# Mutating a minibinder against a UPF0225 protein

The target is the UPF0225 protein GCM10010249_42080, from Actinomycetes.

Target sequence: MAGTRLETAAGHNGPMSRRKPRPKPAPAAPAVRPEGPCPCGLPAPYAECCGRFHAGDAKAPTAERLMRSRYSAFVTRDEPYLLRTWSPATRPHAVDFDPDTRWEGLEVLDTTDGTLFHTTGTVTFTARYTHRGEPGALRERSRFEKADGGWLYVDGTFD

Starting binder sequence: QEIFYFDKEIPLNNGIVAEVYKSKNDDYEIIMFDGEKELKATDEPLSKMDYLEILALIIKKFVLQ

Backbone model:
Amino acid sequence: MAGTRLETAAGHNGPMSRRKPRPKPAPAAPAVRPEGPCPCGLPAPYAECCGRFHAGDAKAPTAERLMRSRYSAFVTRDEPYLLRTWSPATRPHAVDFDPDTRWEGLEVLDTTDGTLFHTTGTVTFTARYTHRGEPGALRERSRFEKADGGWLYVDGTFD
Amino acid sequence: QEIFYFDKEIPLNNGIVAEVYKSKNDDYEIIMFDGEKELKATDEPLSKMDYLEILALIIKKFVLQ
Repeated sequence: MAGTRLETAAGHNGPMSRRKPRPKPAPAAPAVRPEGPCPCGLPAPYAECCGRFHAGDAKAPTAERLMRSRYSAFVTRDEPYLLRTWSPATRPHAVDFDPDTRWEGLEVLDTTDGTLFHTTGTVTFTARYTHRGEPGALRERSRFEKADGGWLYVDGTFD
Repeated sequence: QEIFYFDKEIPLNNGIVAEVYKSKNDDYEIIMFDGEKELKATDEPLSKMDYLEILALIIKKFVLQ
């Protein structure tokens, strides 16, 4: 999930810059209420959970928390947050939000490293969704690295 | 700038201690020491939820391991 769809959706169509029209922006995502449950699944209100990171009031202290905050940013379609939490080495030009996808939940399956004591880490998760009314699931093992005191998404593999 | 005050000291194994600092906004920082030597500190202020998670990781690493 975190960053996994951008390369396939936006596609680099040749050596020229992106001259074809950009896809129309997706419809506005449903609002996430500050006092409502955080989309990431942790038992806290959005404003006190991923919302702190989205607002710039704090940085995610672990790779897992960063991954959860990026999932919530896909739910809220927060492109600036997704781009600024992406490693510059792998960052896409833009995030392409699929207007036909509704995210239904997140389950973290495993983590390696990614804590206060590490500079790299991985998070394996399943994100459930419906696409045009059909249920589906995405499973990804995402890699993260710490830079300048903050965690960044690098890339992921799917299975 | 947010100001942090000493809250508590948590002894860990082998003479290592974790000092916990708290702000009036209920944000937290943790600094670990071996004697006078700072071993590690949290990078950014933590919410209470993140503080409890990080503290659990520290205890797992230095006490239960």

All structures and effects on binding described here are computed predictions, not measurements.

## 1. Mutant L57I

Problem: The starting binder is the first template. Leu57, in its helix, rests against the target's Thr115. What happens with the isomer isoleucine?

Solution: The mutant is predicted to bind more tightly and becomes the template. Ile57 keeps the Thr115 contact and also reaches target Phe117. Branching closer to the backbone probably fits the same hydrophobic bulk better to this patch.

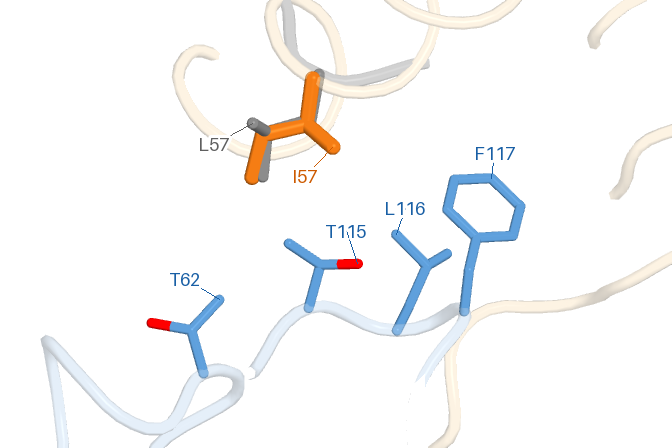
L57I with target Thr62, Thr115, Leu116 and Phe117, showing the old side chain in gray, the new one in orange and target residues in blue. Each close-up shows one of several predicted models, with close polar atoms joined by dashes; the text goes by what most predictions agree on, which may be fewer bonds.

## 2. Mutant D50G

Problem: Asp50, in the binder's helix, lies against target Pro61 and forms a salt bridge with target Arg65. How does glycine fare here?

Solution: Computed binding goes down sharply, so Asp50 stays. The mutant cannot be placed reliably on the target. Glycine removes the carboxylate that pairs with Arg65 and also tends to destabilize helices, and either effect could contribute.

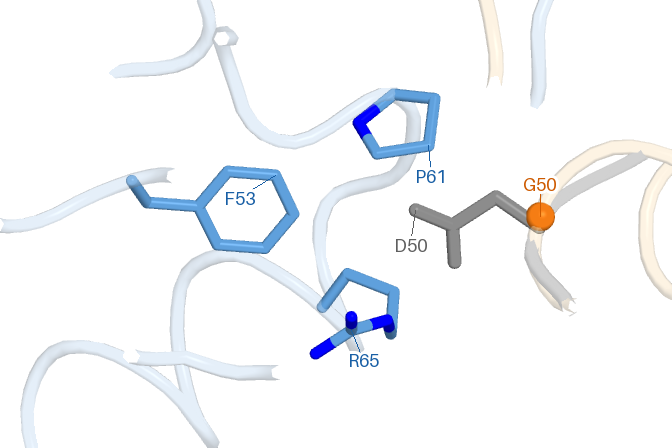
D50G, laid onto the template's pose, with target Phe53, Pro61 and Arg65.

## 3. Mutant M49S

Problem: Met49, also in the binder's helix, touches target Leu42, Ala44 and Cys49. What does a small, polar serine do in its place?

Solution: Predicted binding is much weaker, and the template is retained. Ser49 has no lasting contact with the target. Nearby interactions rearrange, with target Arg52 trading its salt bridge to binder Asp27 for one to Asp50 and a hydrogen bond to Ser47. These apparently cannot replace methionine's hydrophobic packing.

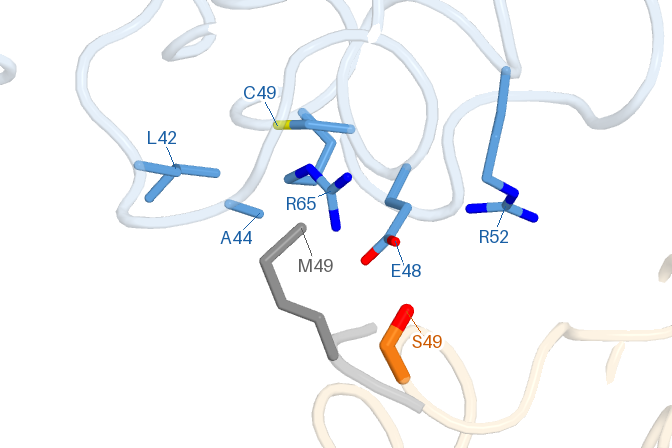
M49S with target Leu42, Ala44, Glu48, Cys49, Arg52 and Arg65.

## 4. Mutant K40M

Problem: Lys40, on the binder's fourth strand, lies along target Leu116 and Phe117 and hydrogen-bonds to the Leu116 backbone. How does methionine compare?

Solution: This mutant is predicted to bind more weakly and is set aside. Met40 still touches both residues, and binder Ile58 gains contact with Leu116, but the hydrogen bond is gone. A plausible cause is that methionine offers the target's backbone no polar partner.

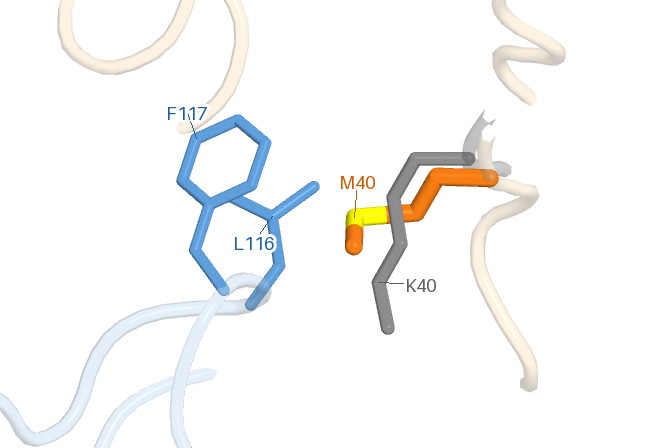
K40M beside target Leu116 and Phe117.

## 5. Mutant K40T

Problem: What if binder Lys40, with the same packing and hydrogen bond, becomes the shorter threonine?

Solution: Predicted binding is essentially unchanged, and Lys40 remains. Thr40 preserves both the packing against target Leu116 and Phe117 and the bond to the Leu116 backbone. Together with K40M, this suggests that a polar group matters more here than length or charge, although contacts also shift elsewhere.

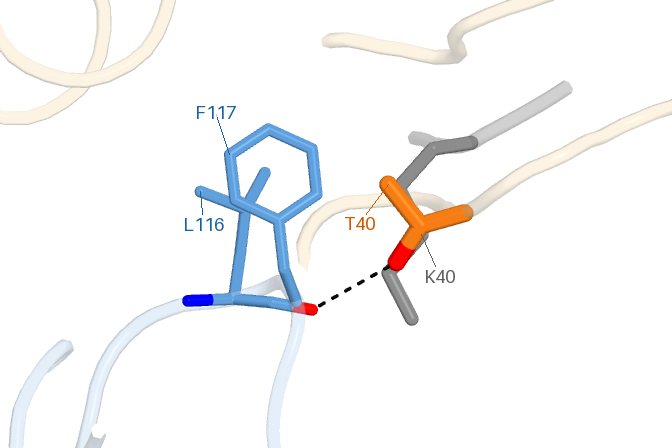
K40T beside target Leu116 and Phe117.

## 6. Mutant K61A

Problem: Lys61, late in the binder's helix, leans on target Phe117. What follows from trimming it to alanine?

Solution: Computed binding stays about level, so the mutation is not carried forward. Ala61 still meets Phe117, which suggests that the outer part of the lysine, including its charge, adds little.

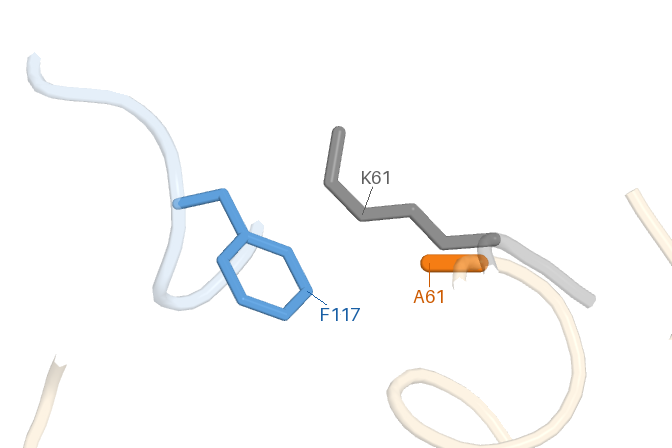
K61A next to target Phe117.

## 7. Mutant I57S

Problem: Ile57 in the template's helix contacts target Thr115 and Phe117. What is the effect of serine here?

Solution: Predicted binding is greatly reduced, and Ile57 is kept. The prediction yields no trustworthy arrangement of the complex, so new contacts cannot be read. Compared with leucine and isoleucine, serine probably offers too little nonpolar surface to cover this patch.

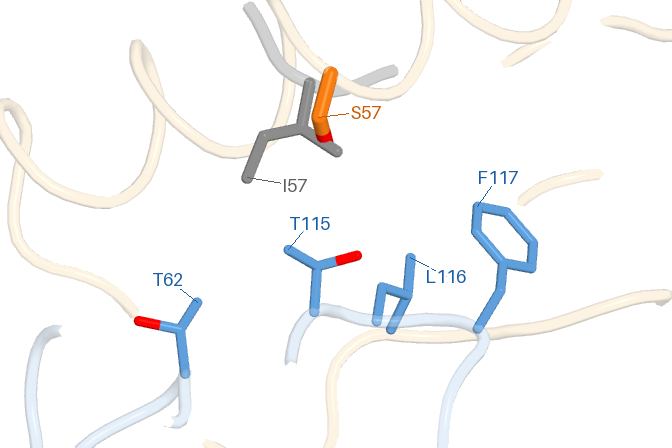
I57S with target Thr62, Thr115, Leu116 and Phe117.

## 8. Mutant E44D

Problem: Glu44, in the loop before the binder's helix, touches target Lys59 and forms a salt bridge with it. What does shortening it to aspartate do?

Solution: Computed binding goes up, and this mutant is the new template. Asp44 keeps both interactions, adds contact with target Ala58 and hydrogen-bonds to the Lys59 backbone. The shorter side chain seems to suit a close approach to the target's main chain.

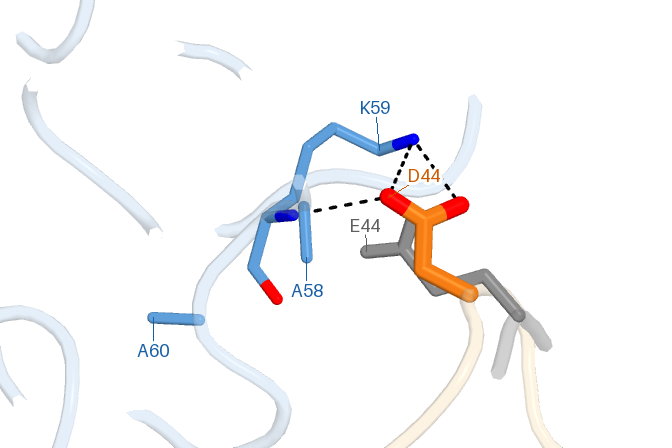
E44D with target Ala58, Lys59 and Ala60.

## 9. Mutant M49I

Problem: In the current template, helix residue Met49 sits against target Leu42 and Ala44. How does isoleucine fare there?

Solution: Predicted binding is weaker, so Met49 stays. Ile49 holds on to Leu42 but touches target Pro43 instead of Ala44. Since serine also lowers predicted binding, the site likely favors methionine's long, flexible shape as well as its hydrophobicity.

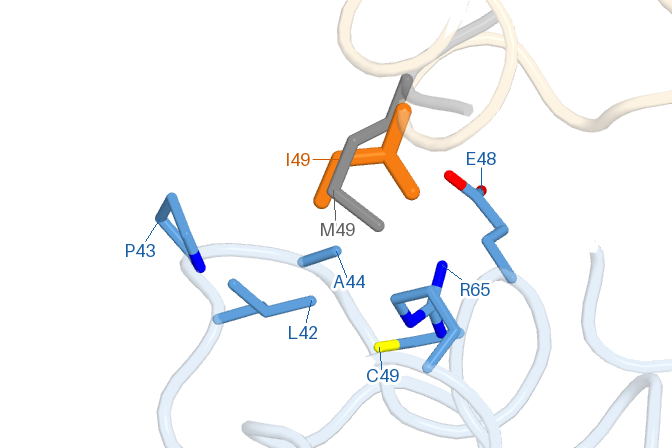
M49I with target Leu42, Pro43, Ala44, Glu48, Cys49 and Arg65.

## 10. Mutant D44S

Problem: Binder loop residue Asp44 touches target Ala58 and engages Lys59 through packing, a salt bridge and a backbone hydrogen bond. What happens with uncharged serine?

Solution: Predicted binding is improved, and Ser44 enters the template. It gives up the salt bridge and the Ala58 contact, yet still touches Lys59 and bonds to its backbone. Binder Asp43 also comes to rest against target Gly149. Across glutamate, aspartate and serine, a short residue making that hydrogen bond appears to matter more than negative charge.

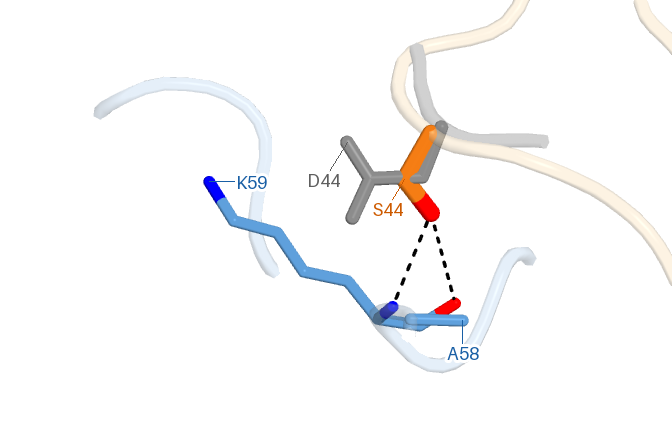
D44S with target Ala58 and Lys59.

## 11. Mutant S47Q

Problem: Ser47, in the binder's loop just ahead of the helix, lies against target Arg52. What does the longer glutamine do?

Solution: The mutant is predicted to bind far more weakly and is dropped. Its position on the target is too uncertain to assign contacts. One possibility is that glutamine needs more room than there is beside Arg52.

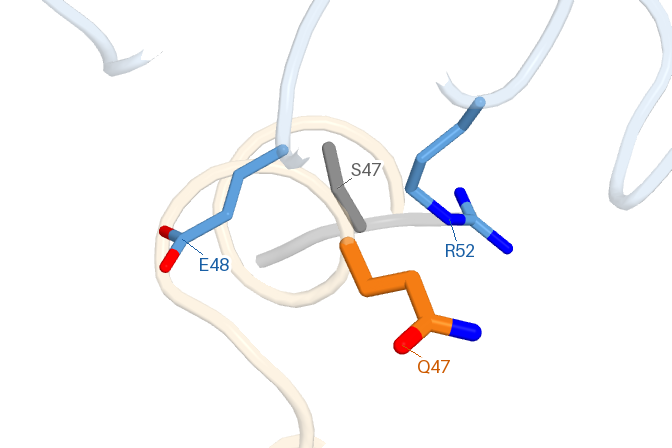
S47Q near target Glu48 and Arg52.

## 12. Mutant F62Y

Problem: Phe62, near the end of the binder's helix, contacts target Phe117. What comes of adding a hydroxyl to make tyrosine?

Solution: There is little change in predicted binding, and the template keeps Phe62. Tyr62 also meets Phe117, so the shared aromatic ring presumably does the same job in both.

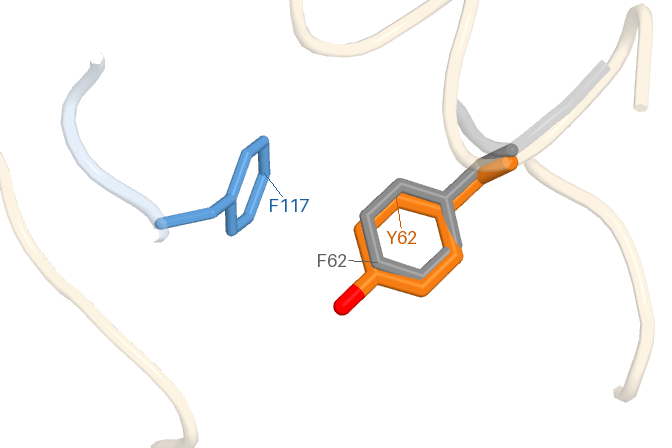
F62Y next to target Phe117.

## 13. Mutant D43G

Problem: Binder loop residue Asp43 forms a salt bridge with target Lys146 and touches target Gly149. How does glycine compare?

Solution: Computed binding goes down, so Asp43 is retained. Gly43 makes no persistent target contact, and binder Ser44 no longer packs against target Lys59. The missing charge pair is a likely cause, perhaps along with a looser loop.

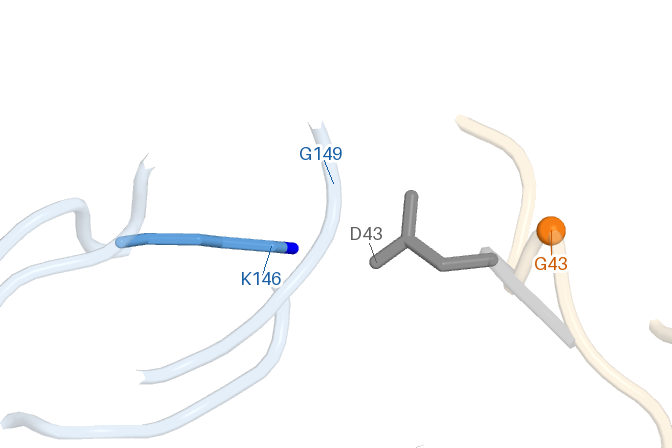
D43G with target Lys146 and Gly149.

## 14. Mutant N25K

Problem: Asn25 sits in another binder loop and has no regular contact with the target. What does a positively charged lysine do there?

Solution: Predicted binding is about the same, and the template stands. Lys25 finds no steady partner on the target either, which probably explains why the added charge makes little difference.

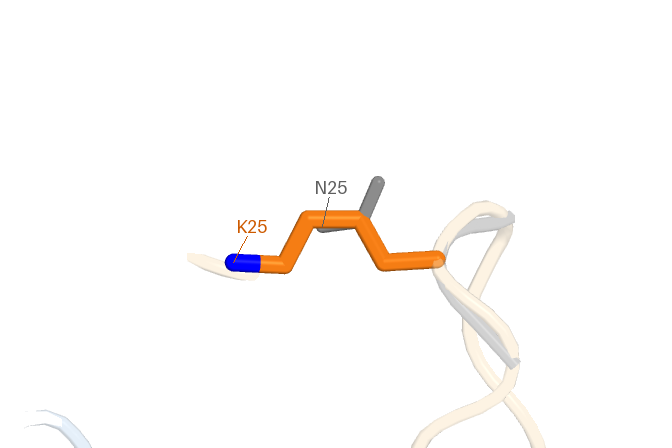
N25K, with no target residue close enough to be drawn.

## 15. Mutant S47K

Problem: What if binder Ser47, the loop residue resting on target Arg52, becomes lysine?

Solution: Computed binding falls steeply, and Ser47 stays. Lys47 still touches Arg52, but that arginine switches its salt bridge from binder Asp27 to Asp50, and binder Ser44 loses its hold on target Lys59. Neutral glutamine also causes a large predicted loss, so size is the likelier common cause, with charge repulsion a possible extra burden for lysine.

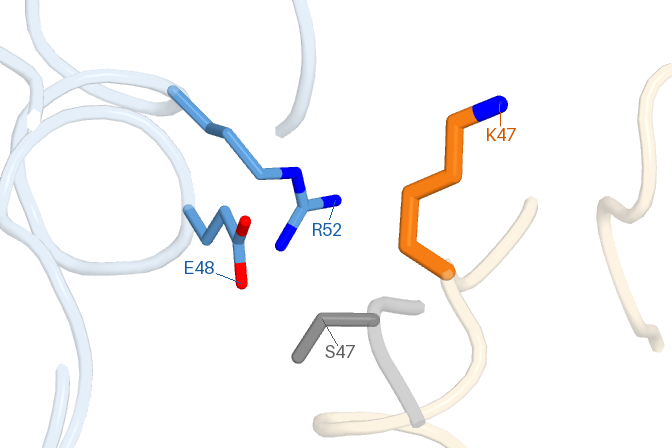
S47K near target Glu48 and Arg52.

## 16. Mutant I54M

Problem: Ile54, midway along the binder's helix, touches target Pro61 and Leu116. What is the effect of methionine?

Solution: The mutant is predicted to bind about as tightly as the template and is not adopted. Met54 keeps the Leu116 contact but loses Pro61, suggesting that this position allows some freedom in hydrophobic shape.

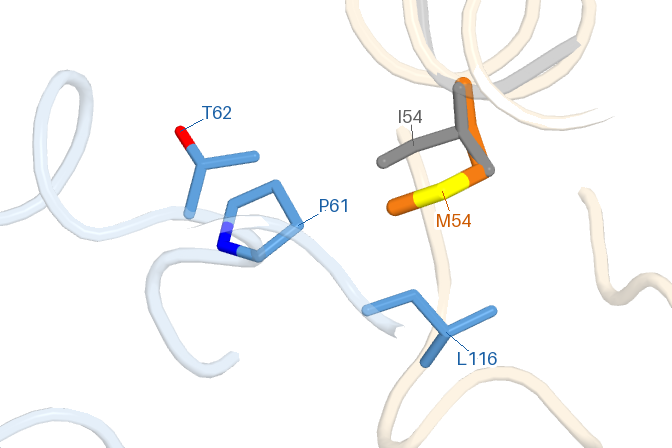
I54M with target Pro61, Thr62 and Leu116.

## 17. Mutant M32H

Problem: Met32, on the binder's third strand, presses against target Phe117. How does a histidine ring fare in its place?

Solution: Predicted binding is far weaker, so Met32 remains. His32 only grazes target Leu116 and Phe117, and binder Lys40 now lies near the like-charged target Lys146. The rigid, more polar ring probably cannot mold itself to Phe117 as methionine does.

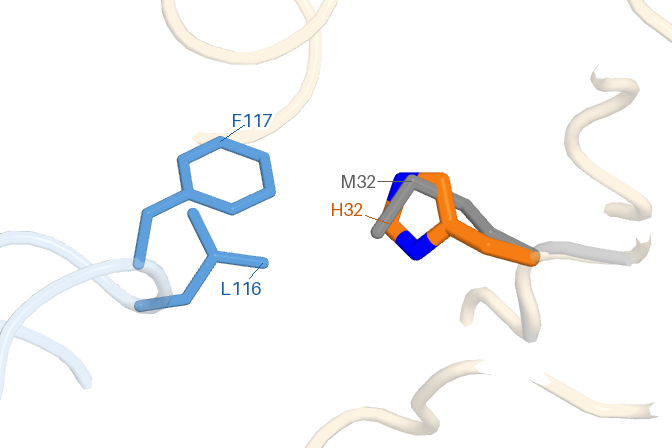
M32H beside target Leu116 and Phe117.

## 18. Mutant D27L

Problem: Asp27, also on the binder's third strand, forms a salt bridge with target Arg52. What happens with nonpolar leucine?

Solution: Computed binding holds roughly steady, and Asp27 is kept. Leu27 only brushes Arg52, while binder Ser44 and Ser47 lose their packing against target Lys59 and Arg52, respectively. These lost contacts do not explain the level outcome, though they suggest that the salt bridge is dispensable.

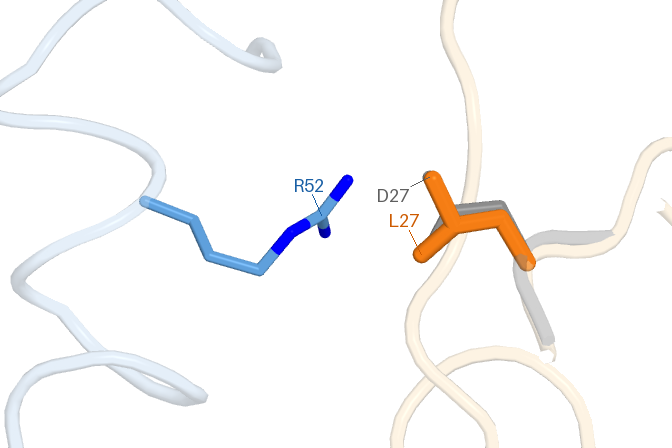
D27L next to target Arg52.

## What does this target want from a binder?

The best design is mutant 10, which differs from the start by E44S+L57I and is predicted to bind far more tightly, with a confidently modelled interface.

Its sequence: QEIFYFDKEIPLNNGIVAEVYKSKNDDYEIIMFDGEKELKATDSPLSKMDYLEILAIIIKKFVLQ

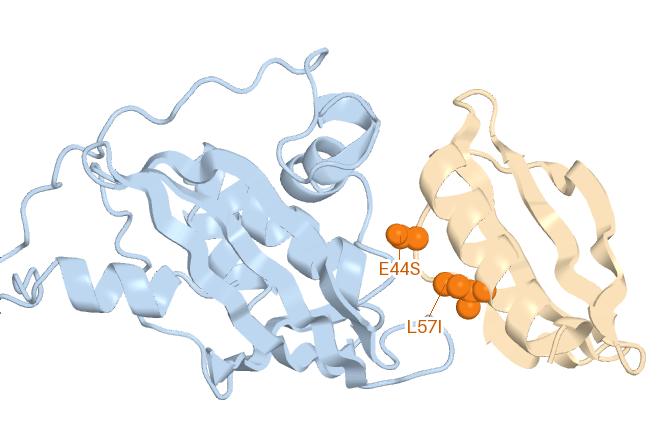
The whole final complex, with the target in pale blue, the binder in pale orange and the side chains of E44S+L57I as orange spheres.

The predictions favor hydrophobic cover for the target loop of Thr115, Leu116 and Phe117. Binder Met32 and Ile57 appear central here, while Ile54, Ile58, Lys61 and Phe62 complete the patch, with I54M, K61A and F62Y each tolerated. At binder position 40, lysine or threonine is preferred to methionine, although the final model lacks the hydrogen bond that might explain this. A separate patch, at target Leu42 and Ala44, favors the binder's long, flexible Met49.

Among polar contacts, the predictions favor binder Asp50 opposite target Arg65, and binder Asp43 opposite target Lys146. The binder's loop does best with small residues at two places, Ser44 bonding to the backbone of target Lys59 and Ser47 beside target Arg52. Charge seems to matter little at binder positions 25, 27 and 61.

On this computed evidence, a binder should avoid long side chains at position 47, glycine at 43 or 50, serine at 49 or 57, isoleucine at 49 and histidine at 32.